Mutating a helical minibinder against holo-[acyl-carrier-protein] synthase

The target, holo-[acyl-carrier-protein] synthase from Enterococcus faecalis: MIKGIGIDAVELSRIKPIVEKQGSFIQRVLTPNELTLFEKLSTKRQIEFLAGRFACKEAFSKAWGTGIGKVGLQDIEVLTEKTGAPYVANSPHNGKVFVSITHTETMAIAQIVLESE

The starting binder, 65 residues long: GEDEDDREEIIVEIFIDLLKTLFRVLGRYGVDEEDLRKQFRGMTEEEKIEELERYAEAAQKALRR

Computed backbone of the complex, before any changes:
Amino acid sequence: MIKGIGIDAVELSRIKPIVEKQGSFIQRVLTPNELTLFEKLSTKRQIEFLAGRFACKEAFSKAWGTGIGKVGLQDIEVLTEKTGAPYVANSPHNGKVFVSITHTETMAIAQIVLESE
Amino acid sequence: GEDEDDREEIIVEIFIDLLKTLFRVLGRYGVDEEDLRKQFRGMTEEEKIEELERYAEAAQKALRR
Repeated sequence: MIKGIGIDAVELSRIKPIVEKQGSFIQRVLTPNELTLFEKLSTKRQIEFLAGRFACKEAFSKAWGTGIGKVGLQDIEVLTEKTGAPYVANSPHNGKVFVSITHTETMAIAQIVLESE
Repeated sequence: GEDEDDREEIIVEIFIDLLKTLFRVLGRYGVDEEDLRKQFRGMTEEEKIEELERYAEAAQKALRR
């Protein structure tokens, strides 16, 4: 049974200066494990990664229904399967969490579906 | 060019796929995908995102009641 759904999009142009200037936003959004993945990437892929993870966490908040900081960015952890597919490794949801992250040349788009236990 | 047209079609397909998930949540089946493609082709990326977000909000409200 689907309990929640959320979609969010983040402009890559918003993220690019943050990555290039190594702003504190990076560590506010990414968990330590996500940061380890991020640090190995080229600048172009870092921009896509950060934008995608941020969009995903915003989409999660919409699906969770708390949009006002009851779910922190560090409370959601999105890692990468061997296939390259993203998955939610940690979240406050006690059921299945499905994630899709894609991007165009200008946007990262994430969709979250929450299923009941 | 043809490469630009192909890229636009890929973008439109991404939005259609996301929207189909939302329609399943809303219990709407039998949607005319070609009509949706025509609508999205006429939108900027920002407009496409706004439309998708509006449908997602409607879907979330339907789940919550």

The site is a largely hydrophobic face of the target's strands, including I5, I7, A9 and I109. Around it lie polar residues such as T102, T104 and Q111, and the target's helical K62 and A63. The binder meets this surface with its first and third helices.

All structures and effects on binding here are computed by a model, not measured. Each round mutates the template, the best binder so far, and is compared with it.

Q: Round 1 tries L52M+Q60A. What happens?

A: The pair is predicted to be deleterious, so the template stays. Binder L52 rests on target I7, while binder Q60 hydrogen-bonds to the backbone of target I5, K62 and A63. Alanine cannot make those bonds, which may matter, but the variant has no reliable pose and either mutation could be responsible.

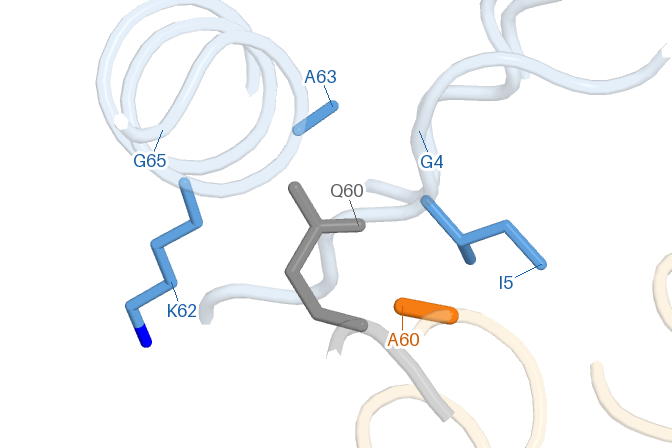
Q60A near target I5, K62 and A63, with the old side chain gray, the new one orange and target residues blue. The close-ups each come from a single predicted structure, whose polar contacts are dashed; the text counts only contacts that most of the models share.

Q: What does L18V+L52R do in round 2?

A: Computed binding goes down, and the model cannot place the binder with confidence. Valine shortens a side chain that lay against target Q111. Arginine brings a charge to where leucine covered target I7, a plausible cost on a greasy surface. Neither is kept.

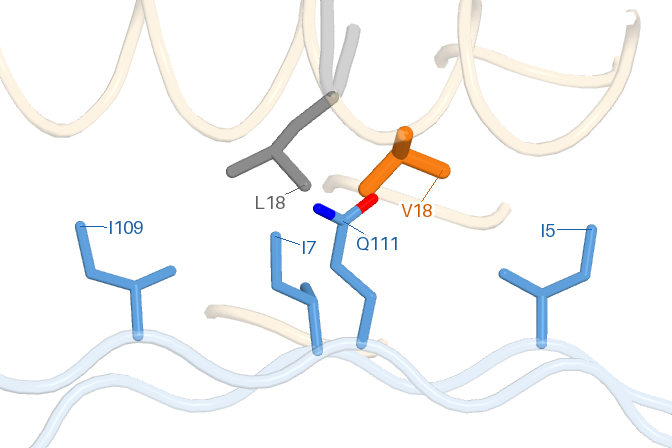
L18V beside target I7, I109 and Q111.

Q: How does L18V+T21S fare in round 3?

A: It is predicted to be neutral, leaving the template in place. Binder V18 leans on target I109 instead of Q111, and binder S21 replaces threonine's packing against Q111 with a hydrogen bond. Other contacts come and go. Since valine is tolerated here, L52R becomes the likelier culprit in round 2.

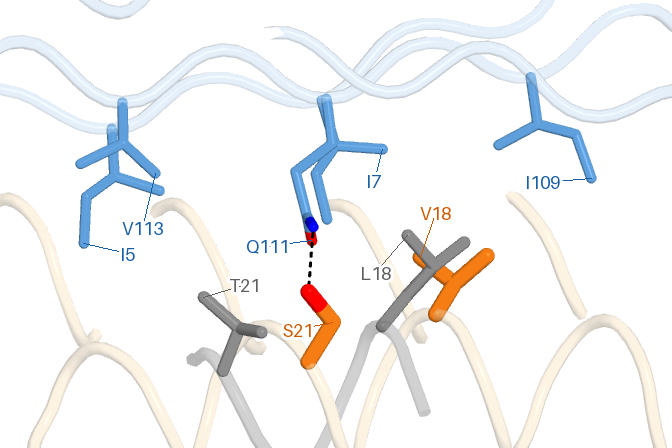
L18V+T21S with target I109 and Q111.

Q: Round 4 brings E46N+L63M. What is the result?

A: This variant is less likely to bind, by the model, and is dropped. Asparagine removes a negative charge near target E11, which looks helpful on paper, while methionine replaces a leucine nestled against target I2 and G4. No dependable pose emerges, so the contacts cannot explain the loss.

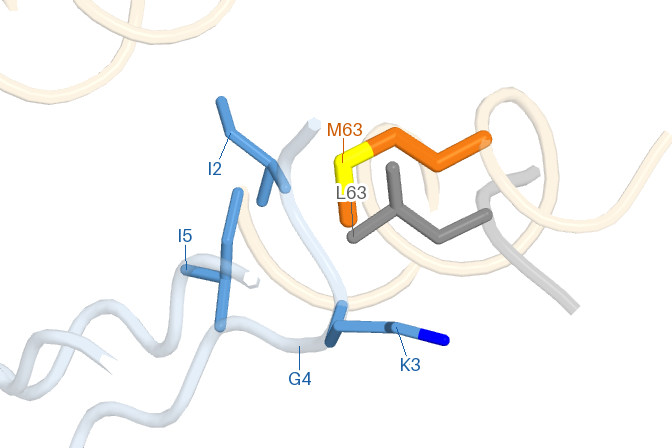
L63M next to target I2, G4 and I5.

Q: What comes of I11V+L22Y in round 5?

A: Computed binding stays about level, and the template is unchanged. Binder V11 still touches target T104. Binder Y22 keeps leucine's contact with target I5, gives up I7 and hydrogen-bonds to Q111. Binder V25 and Q60 each lose some packing, so gains and losses may cancel.

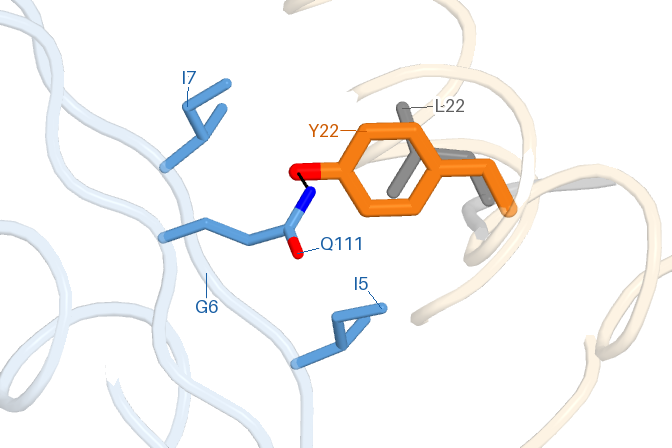
L22Y among target I5, I7 and Q111.

Q: And E45K+Q60E, in round 6?

A: The binder is predicted to bind more weakly, with no trustworthy pose, and the pair is set aside. Lysine reverses the charge of binder E45, which hydrogen-bonds to target T104 and T106. Glutamate has the shape of Q60 but lacks its amide NH2, so it cannot donate to backbone carbonyls. Either change could hurt.

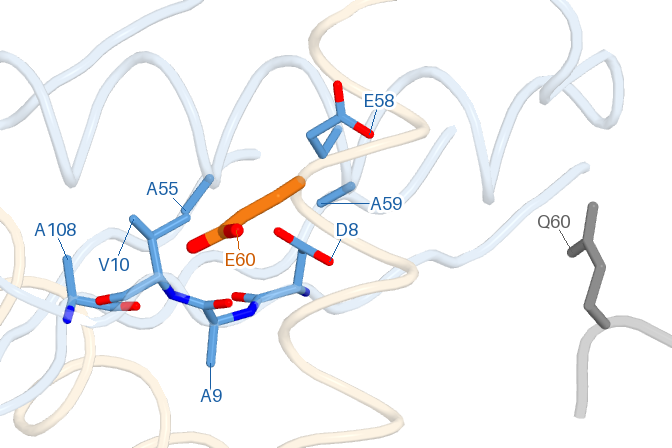
Q60E, with the variant laid onto the earlier design's pose, and target residues including D8, A9 and E58.

Q: Round 7 tests D17K+E45D. Where does that land?

A: The prediction is neutral, so neither is adopted. Binder position 17 makes no lasting target contact with either residue. The shorter D45 loses glutamate's hydrogen bonds and only grazes target T106, suggesting that those bonds are dispensable.

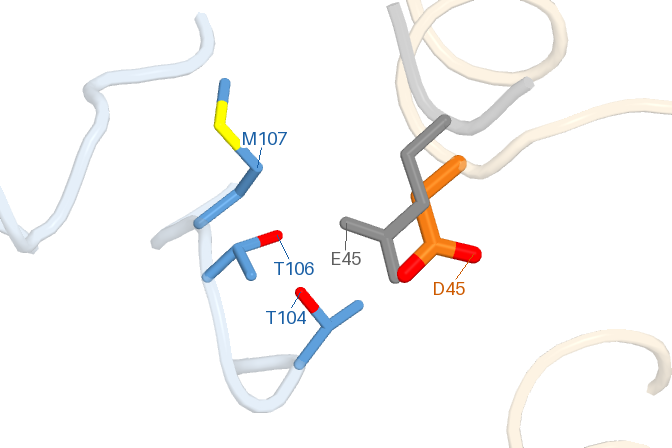
E45D near target T104 and T106.

Q: What about L18M+E45D in round 8?

A: The pair is predicted to be beneficial and becomes the template. Where leucine met target Q111, binder M18 spreads across S100, I109 and Q111, as a long, flexible, nonpolar side chain can. Binder D45 rests on target T104 without the old hydrogen bonds, and binder E53 loses its salt bridge to target K62. E45D was part of a neutral pair in round 7, which hints at methionine, though L18M is never tested alone.

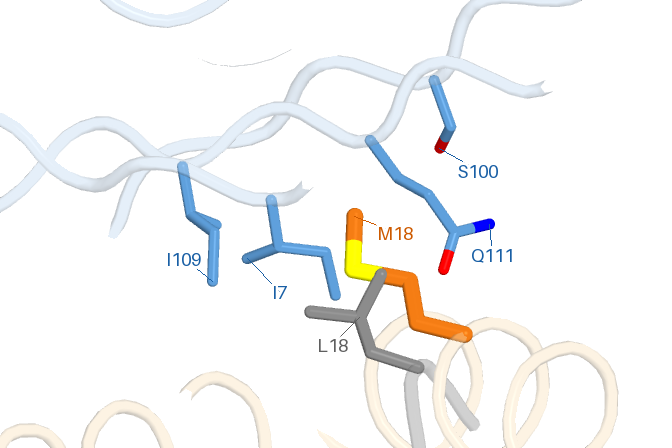
L18M against target S100, I109 and Q111.

Q: Round 9 introduces I14A+D32T. How does it compare?

A: Computed binding goes up sharply, and both mutations carry forward. Binder A14 touches target T102 just as isoleucine did, and loop position 32 has no stable target contact before or after. Elsewhere, binder F15 gains contact with target T102, binder L52 with target I109, and binder Q60 with target A63. A smaller residue may let the helices settle better, but an effect of T32 on the binder's own fold cannot be excluded.

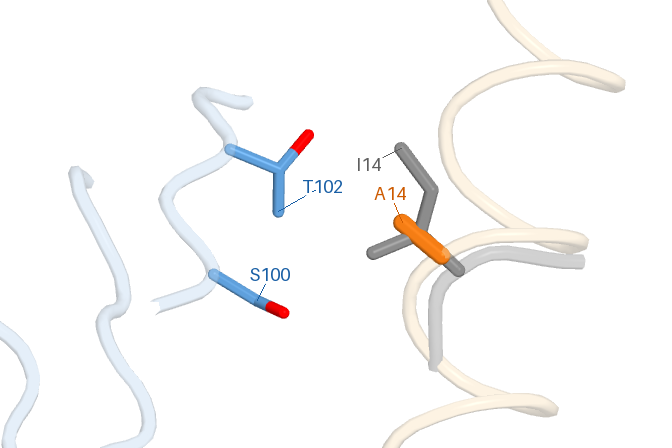
I14A facing target S100 and T102.

Q: What follows from I49Y+A59T in round 10?

A: The model rates this variant less likely to bind, and the template stands. Binder I49 sat on target M107 and I109, whereas tyrosine leaves M107 and extends over I7, D8 and A9 as well as I109. Binder T59 presses on target I5, which alanine only brushed. The new contacts of binder F15 and L52 from round 9 disappear, so the added bulk may unseat the helices.

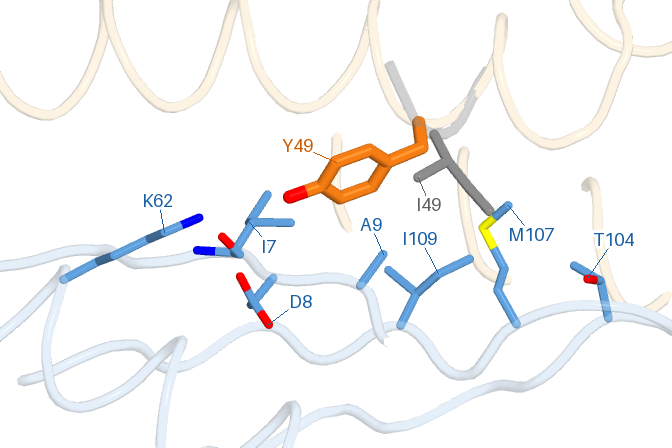
I49Y with target I7, D8, A9, M107 and I109.

Q: Round 11 makes M18R+Q60D. What does the model say?

A: It predicts much weaker binding and finds no convincing pose, so the pair is discarded. Arginine puts a charge where methionine now lies across target I7, S100, I109 and Q111. Aspartate is shorter than Q60 and cannot donate its hydrogen bonds. Both are plausible causes.

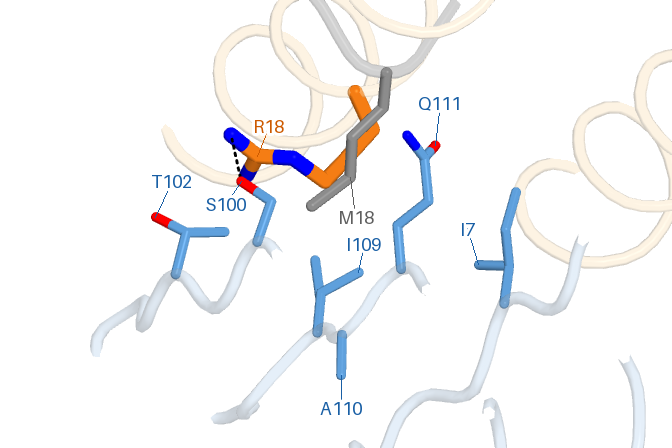
M18R beside target I7, S100, I109 and Q111.

Q: How does L22I+A56G turn out in round 12?

A: Predicted binding hardly moves, and the template holds. Binder I22 keeps target I7 but lets go of I5, while G56, lacking alanine's methyl, only skims I7 and I5. Binder T21 regains contact with target Q111. This patch seems to tolerate a little less packing.

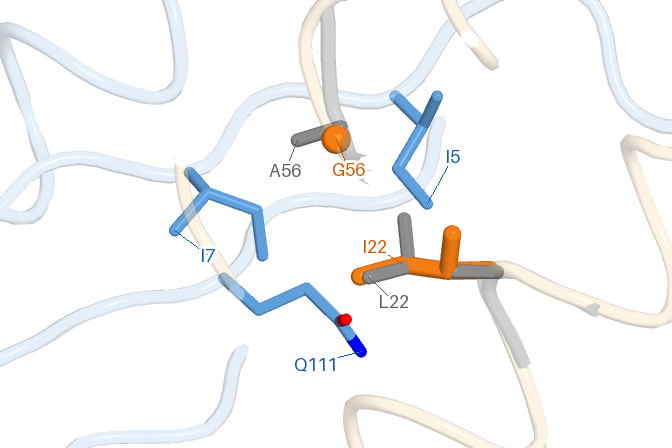
L22I+A56G over target I5 and I7.

Q: In round 13, what is the effect of M18S+R64N?

A: It is predicted to be strongly deleterious, with no reliable pose, and is not kept. Small, polar serine cannot cover the surface that methionine did. Binder R64 now makes only glancing contact with target K62, G65 and T66, so position 18 is the likelier cause, though unproven.

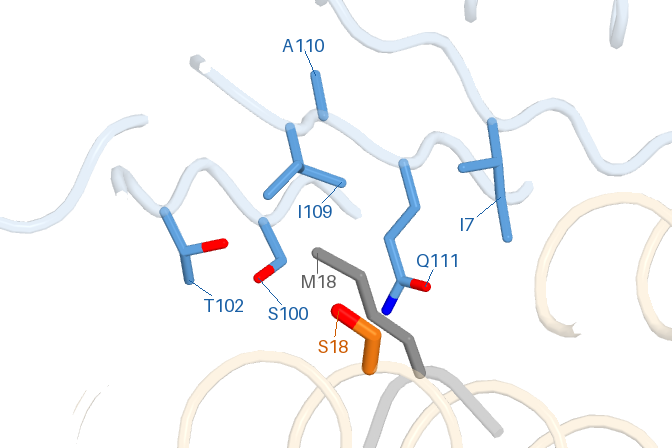
M18S near target I7, S100, I109 and Q111.

Q: Round 14 pairs A56R+R64E. What happens then?

A: Computed binding goes down steeply, and the template remains. Alanine sat compactly on target I7, whereas binder R56 stretches along I5, G6 and I7 and hydrogen-bonds to the I5 backbone. Binder E64 has no persistent contact. As in round 10, binder F15 slips off target T102 and binder L52 off target I109. Crowding could outweigh the new bond, although the charge reversal at 64 may also contribute.

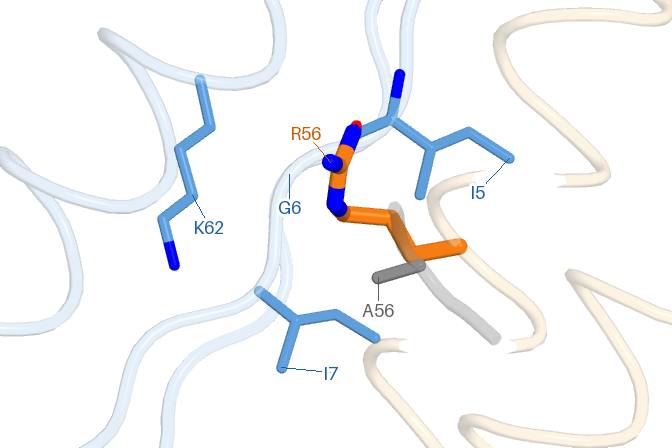
A56R along target I5, G6 and I7.

Q: What does round 15 show for D17R+R24Y+E53K+R64Q?

A: This binder is predicted to bind more tightly, and it becomes the template. Binder Y24 lays its ring on target I2, where arginine had no lasting contact. E53K removes a negative charge close to target D8, although the lysine only brushes target I7 and K62. Binder R17 remains out of contact, and Q64 grazes target G65. Extra packing and less repulsion could both help, but the mutations cannot be credited separately.

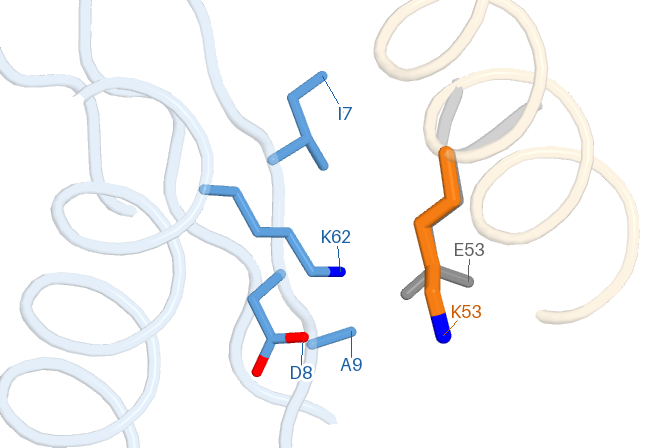
E53K near target I7, D8 and K62.

Q: How does D5E+E46K do in round 16?

A: It is predicted to be neutral and is not adopted. Binder position 5 stays clear of the target. Binder K46 gives up glutamate's hydrogen bond to target T106 and only just reaches target E11, so the opposite charges bring no evident net gain.

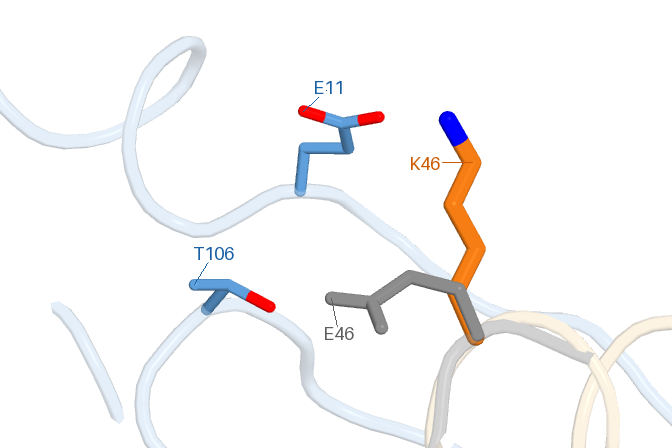
E46K with target E11 and T106.

The best design overall is the round 15 template, carrying I14A+D17R+L18M+R24Y+D32T+E45D+E53K+R64Q. Its modelled interface is confident, and it is predicted to bind much more tightly than the starting binder.

Its sequence: GEDEDDREEIIVEAFIRMLKTLFYVLGRYGVTEEDLRKQFRGMTDEEKIEELKRYAEAAQKALQR

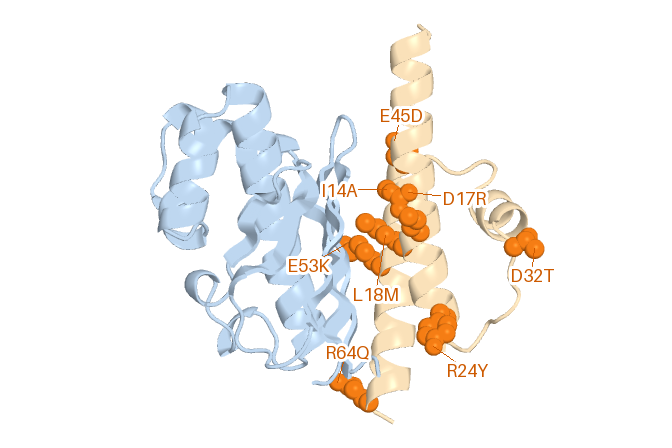
The whole final complex, with the target pale blue, the binder pale orange and side chains that differ from the start as orange spheres.

For this target, the predictions favor nonpolar side chains of moderate size over the strands. Binder M18 spans target I7, S100, I109 and Q111, supported by binder F15 and I49 on target I109 and binder L22 on target I5 and I7. Small residues suit binder positions 14 and 56, facing target T102 and I7. Binder Y24, V25 and L63 cover target I2.

The polar contact to preserve appears to be binder Q60 with the backbone of target I5, K62 and A63, since every variant replacing it loses predicted binding. The hydrogen bonds from binder positions 45 and 46 look negotiable, and the best design has no acid at binder position 53, near target D8.

The predictions argue against arginine or serine at binder position 18, bulky residues at 49 and 56, and replacing L52 or L63. Because mutations always come in groups, each of these preferences is an inference, and added contacts alone do not guarantee better predicted binding.